Interviewer: What surface of the target does the binder cover?

Designer: A mostly helical patch, where aliphatic and aromatic side chains lie beside a few polar and charged ones. The target is a Replication protein A C-terminal domain-containing protein from unclassified Candidatus Dadabacteria, possibly just one domain of it. The structures here are models, so every effect on binding is a prediction rather than a measurement.

Interviewer: The target sequence is: MDLLETYQKSVWVIRYLKKHQRGVASPGVNIDEIARAFRIKRADIYPAIDYLIKEGYVVRPDESNDGLIRLTYKALTTL

The binder, a 113-residue nanobody, starts as: QVQLQESGGGLVQAGGSLRLSCAASGNSLDLLFLGWYRQAPGKEREFVAAIILATRTVYADSVKGRFTISRDNAKNTVYLQMNSLKPEDTAVYYCASLADPYWGQGTQVTVSS

Folding the sequences together gives this model.
Amino acid sequence: MDLLETYQKSVWVIRYLKKHQRGVASPGVNIDEIARAFRIKRADIYPAIDYLIKEGYVVRPDESNDGLIRLTYKALTTL
Amino acid sequence: QVQLQESGGGLVQAGGSLRLSCAASGNSLDLLFLGWYRQAPGKEREFVAAIILATRTVYADSVKGRFTISRDNAKNTVYLQMNSLKPEDTAVYYCASLADPYWGQGTQVTVSS
């Protein structure tokens, strides 16, 4: 596991979400869509997503659909 | 697009210190993920240190305890304080965003015996 690679992918995820999400009420963006946009495997993006969730910048907004993520209010106001 | 300018390099004797500066302007997201890389003659560019999300610091093992990265948010400037310098630290040092590194000319650090 490459920690630097995880941080680099974290920036890519934030940038993608900021561009494609419409505020704090967003239903979320599909992780598969993000992985396809970066041309990487879904499994390779999870360490970045887990890191961002742990830090409070990303959340899974729908318990019944864990394929969706969005930026939190903290992320939208500090990033 | 972020604009980054390195400065502060020079010639120093082993055991000495230098402080590098990276003046930054532009996109605020890229400013939250700044780091230092270095490239010695005949070697590949390697990661040195980064400051992430304006607060978290990360260091390569070879510089831990000797180098300190910090940020002055008022000046949008990132610093690399290099102490206990060794000849092995001789390199061109580059400041870049972790997300999308773009390599300028860098700043030369030369550590003599």

Numbering runs sequentially along each chain, without an antibody scheme. What does the binder edit V58->I in CDR2 do?

Designer: It is predicted to be neutral. The starting design has no reliably modelled position on the target, and lengthening this branched side chain by a carbon doesn't give it one.

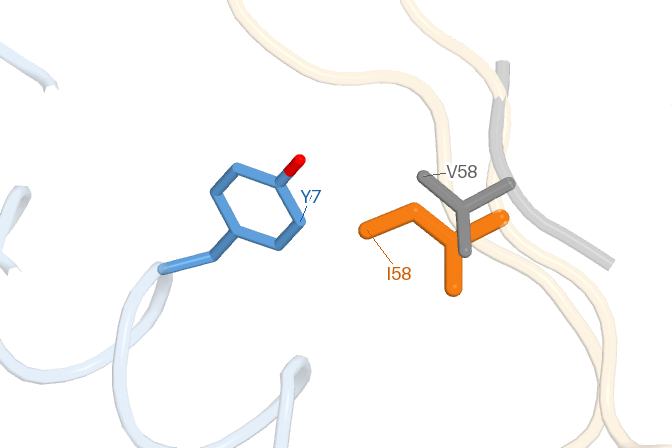
V58->I is shown with target Y7, with the old side chain in gray, the new one in orange and target residues in blue. These views use one predicted model apiece and draw its polar contacts as dashes; the text follows the consensus of the predictions, so the two can differ.

Interviewer: And D30->G in CDR1?

Designer: Predicted binding is about the same. Glycine removes a negative charge and loosens the backbone, but with the binder's placement uncertain either way, that says little about the aspartate's value.

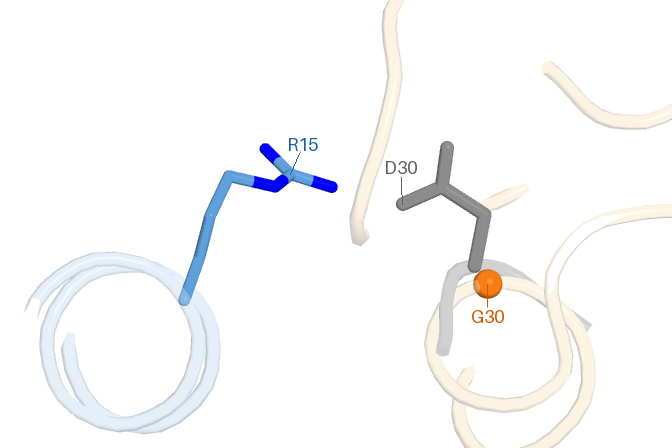
D30->G is shown with target R15.

Interviewer: What about I52->L in CDR2?

Designer: That too is predicted to be neutral. Leucine has the same size as isoleucine and branches farther from the backbone, and neither shape yields a settled complex.

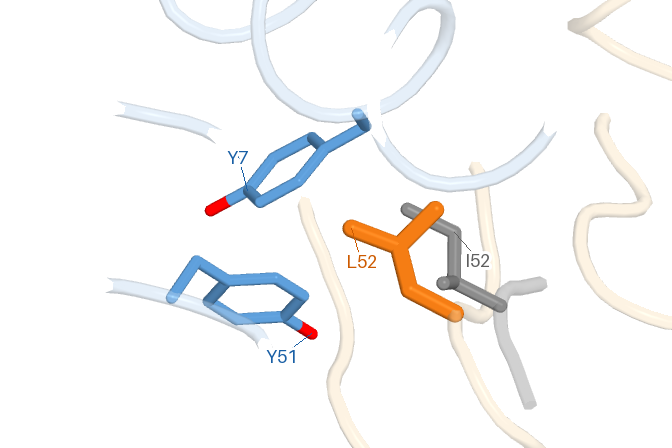
I52->L is shown with target Y7 and Y51.

Interviewer: How does V58->Y fare?

Designer: It is predicted to bind no better or worse. An aromatic ring with a hydroxyl offers more surface than valine, yet the docking stays uncertain, as it does with isoleucine here.

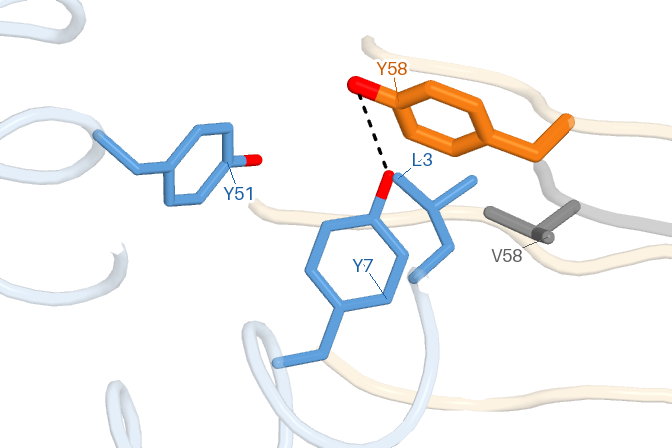
V58->Y is shown with target L3, Y7 and Y51.

Interviewer: What happens with R56->V, also in CDR2?

Designer: Predicted binding is essentially unchanged. A long, positive side chain becomes short and hydrophobic, with no dependable contacts to compare before or after. The starting sequence remains the best design so far.

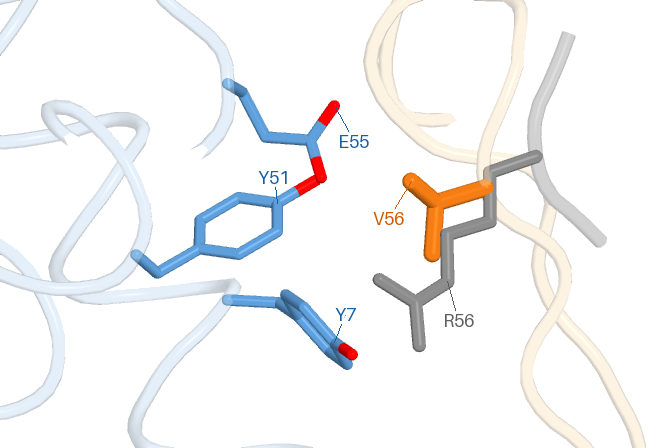
R56->V is shown with target Y7, Y51 and E55.

Interviewer: And I52->V?

Designer: Predicted binding is stronger. The nanobody now takes a defined position, with its V52 against the ring of target Y7. Valine is one carbon smaller than both isoleucine and leucine, so I infer that a compact side chain lets CDR2 settle against the helix. This variant becomes the best design so far, and the edit is carried forward.

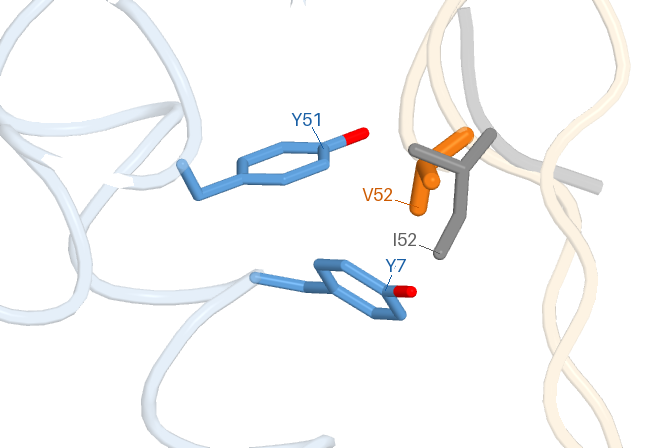
I52->V is shown with target Y7 and Y51.

Interviewer: On that background, what does L53->F in CDR2 do?

Designer: It is predicted to be tolerated, with no gain. The leucine rests against target Y51 and Y57, and phenylalanine keeps those while also reaching target I14, L52 and L79. Elsewhere, binder L29 loses target V11, binder F33 loses target I14, and the backbone of binder L98 loses its hydrogen bond to target Q8. The gains and losses plausibly cancel, and leucine stays.

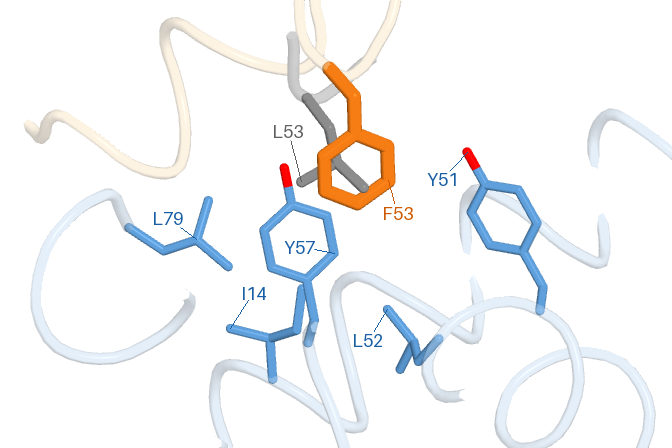
L53->F is shown with target I14, Y51, L52, Y57 and L79.

Interviewer: What about D30->W?

Designer: That variant is predicted to bind worse. In the best design so far, the aspartate forms a salt bridge with target R15. Tryptophan can't supply that charge, and the complex is no longer modelled with confidence. The lost pairing, the added bulk or both could be responsible.

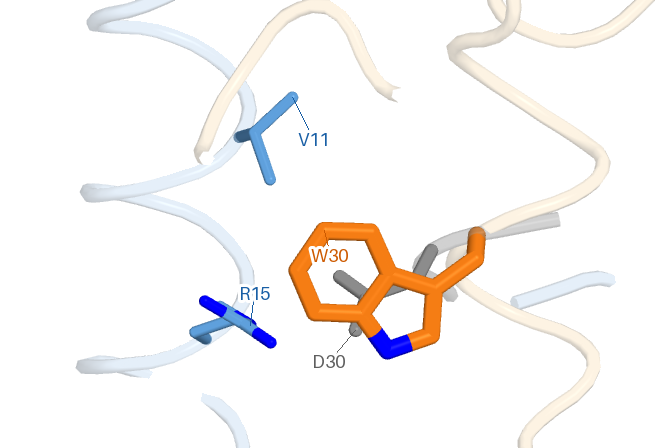
D30->W is shown with target V11 and R15.

Interviewer: Moving to CDR3, how does A99->W do?

Designer: It is predicted to be damaging. Alanine's methyl group sits against target V11, whereas with tryptophan the binder has no clear placement. A large double ring probably can't fit where the loop comes so close to the helix.

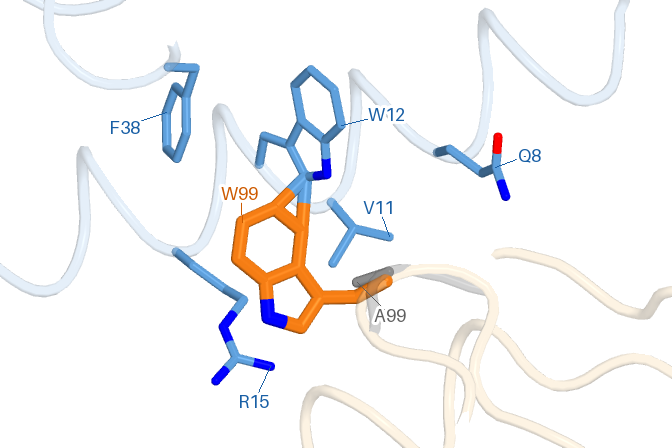
A99->W is shown with target Q8, V11, W12, R15 and F38.

Interviewer: And L32->F in CDR1?

Designer: It is predicted to be harmless, though no improvement. Leucine only grazes target T78 and L79, while phenylalanine makes fuller contact with L79. Binder L29 also reaches target L79, binder F33 meets target S10, and binder V52 meets target Y51. The contacts don't explain why this brings no benefit, and the edit isn't kept.

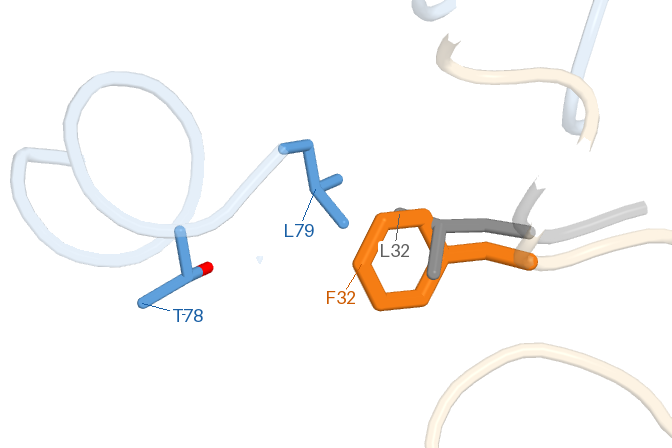
L32->F is shown with target T78 and L79.

Interviewer: What does A99->F do?

Designer: Predicted binding is weaker. Alanine's fit against target V11 again gives way to an uncertain complex. Phenylalanine is smaller than tryptophan and lacks its polar nitrogen, but apparently still takes too much room.

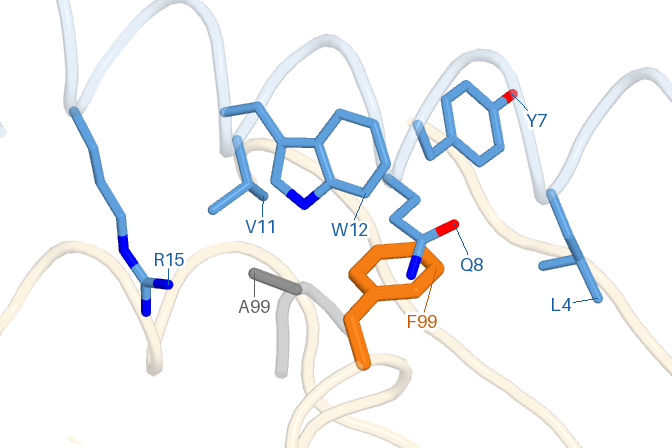
A99->F is shown with target L4, Y7, Q8, V11, W12 and R15.

Interviewer: How about F33->V in CDR1?

Designer: The edit is predicted to be neutral. Phenylalanine touches target V11 and I14, while valine touches Y7 and V11. Binder L32 picks up target V11 and I14, binder L29 trades those two for target K18, and binder L98 loses target L4. The hydrophobic neighbours seem to compensate for the missing ring. With nothing gained, F33 stays.

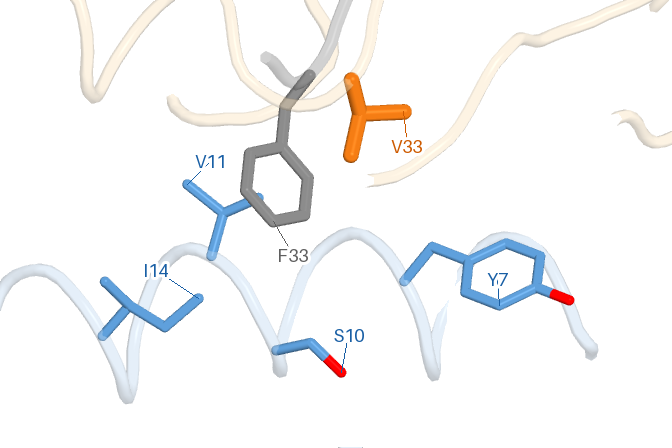
F33->V is shown with target Y7, S10, V11 and I14.

Interviewer: And A99->L?

Designer: It is predicted to be harmful. Once more, a defined complex with alanine against target V11 becomes an unsettled one. Leucine isn't aromatic, so size is the likeliest problem shared by all three replacements.

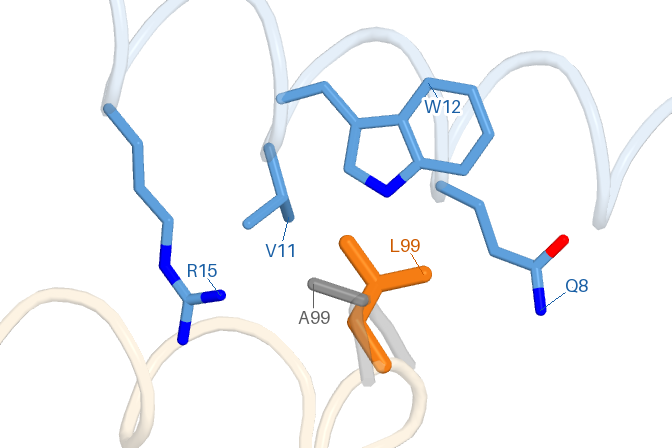
A99->L is shown with target Q8, V11, W12 and R15.

Interviewer: What comes of S28->T in CDR1?

Designer: It is predicted to bind far better. Serine only brushes target L79, and threonine has no consistent target contact, so the effect looks indirect. Binder L29 leaves target V11 and I14 for K18, binder L32 takes up V11, and binder F33 moves from V11 to target L4.

Threonine's branch restricts the backbone and may favor a better CDR1 shape. That is an inference, and the contacts alone don't explain the size of the gain, since F33->V moves L29 similarly without benefit. The best design so far now carries S28->T/I52->V.

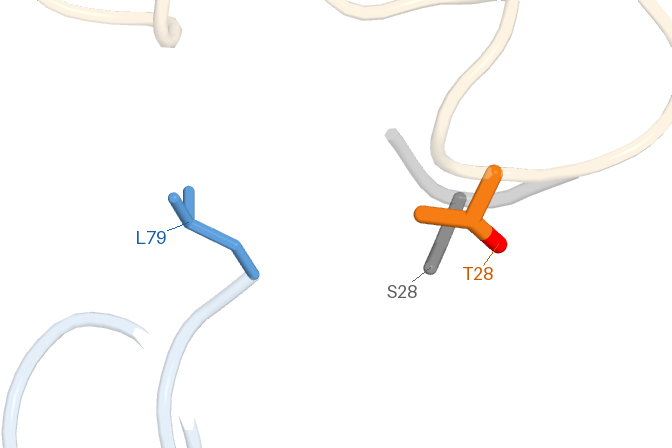
S28->T is shown with target L79.

Interviewer: From there, what does P101->Q in CDR3 do?

Designer: Predicted binding is much weaker. Both residues make only glancing contact with target Q8, so the contacts don't account for it. Proline's ring constrains the backbone, and it may hold the preceding CDR3 residues in a shape that suits the helix.

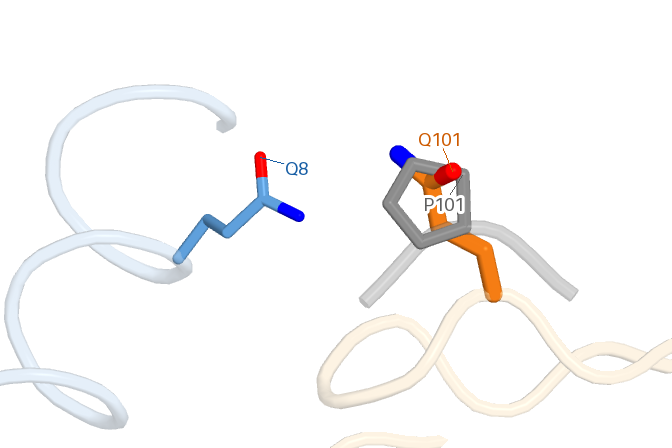
P101->Q is shown with target Q8.

Interviewer: And D30->E?

Designer: It is predicted to be strongly deleterious. Glutamate keeps the salt bridge with target R15, but the neighbouring contacts shift. Binder L29 returns from target K18 to V11 and I14, binder L32 loses V11, and binder F33 goes back from target L4 to V11. That reverses the rearrangement seen with S28->T, suggesting that the longer side chain keeps its charge partner at the expense of the loop's position.

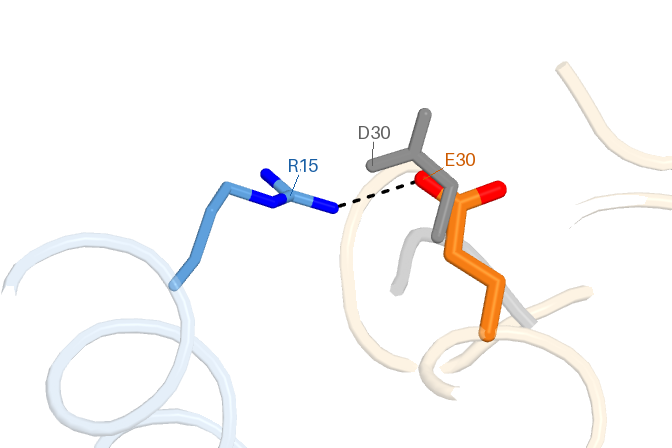
D30->E is shown with target R15.

Interviewer: Which design is best overall?

Designer: The one with S28->T/I52->V. It is predicted to bind far better than the start, although confidence in its modelled interface is only moderate.

Its sequence is: QVQLQESGGGLVQAGGSLRLSCAASGNTLDLLFLGWYRQAPGKEREFVAAIVLATRTVYADSVKGRFTISRDNAKNTVYLQMNSLKPEDTAVYYCASLADPYWGQGTQVTVSS

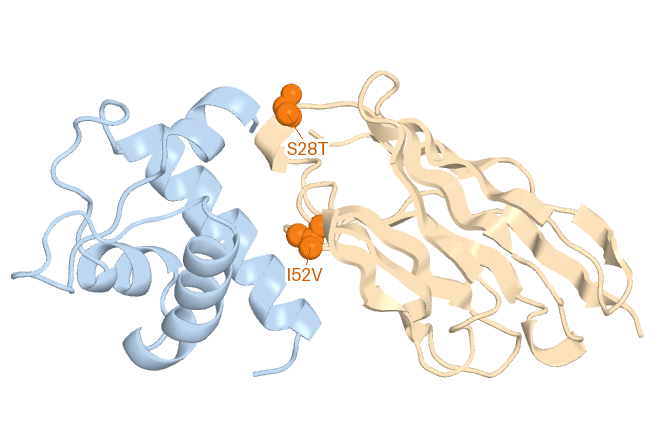
The whole final complex is shown with the target in pale blue, the binder in pale orange and the side chains that differ from the start as orange spheres.

Interviewer: So what does this target want from a binder?

Designer: The predictions favor hydrophobic cover along its first helix. Binder F33 lies against target L4, Y7 and Q8, binder V58 against L3, L4 and Y7, and the binder's framework residue F47 against L4. Binder V52 meets target Y7, binder L32 meets V11, and binder L29 lies along R15 and K18. Nearby, binder L53 covers target I14, Y51, Y57 and L79.

Polar pairings complete the modelled interface. Binder D30 and D100 form salt bridges with target R15, while binder R56 pairs with target E55 and rests on Y51. The backbone of binder L98 hydrogen-bonds to target Q8, and that of binder A99 to Q8 and W12. Binder positions 56 and 58 are varied only before the complex settles, so their preferences remain open.

Elsewhere on the binder, the predictions favor a compact valine at 52, a small alanine at 99 and the short acid aspartate at 30, with threonine at 28 and proline at 101 probably shaping the loops. Positions 32, 33 and 53 tolerate the hydrophobic swaps tried, without gain. The things to avoid are bulk at 99, tryptophan or the longer glutamate at 30, and trading the proline at 101 for glutamine.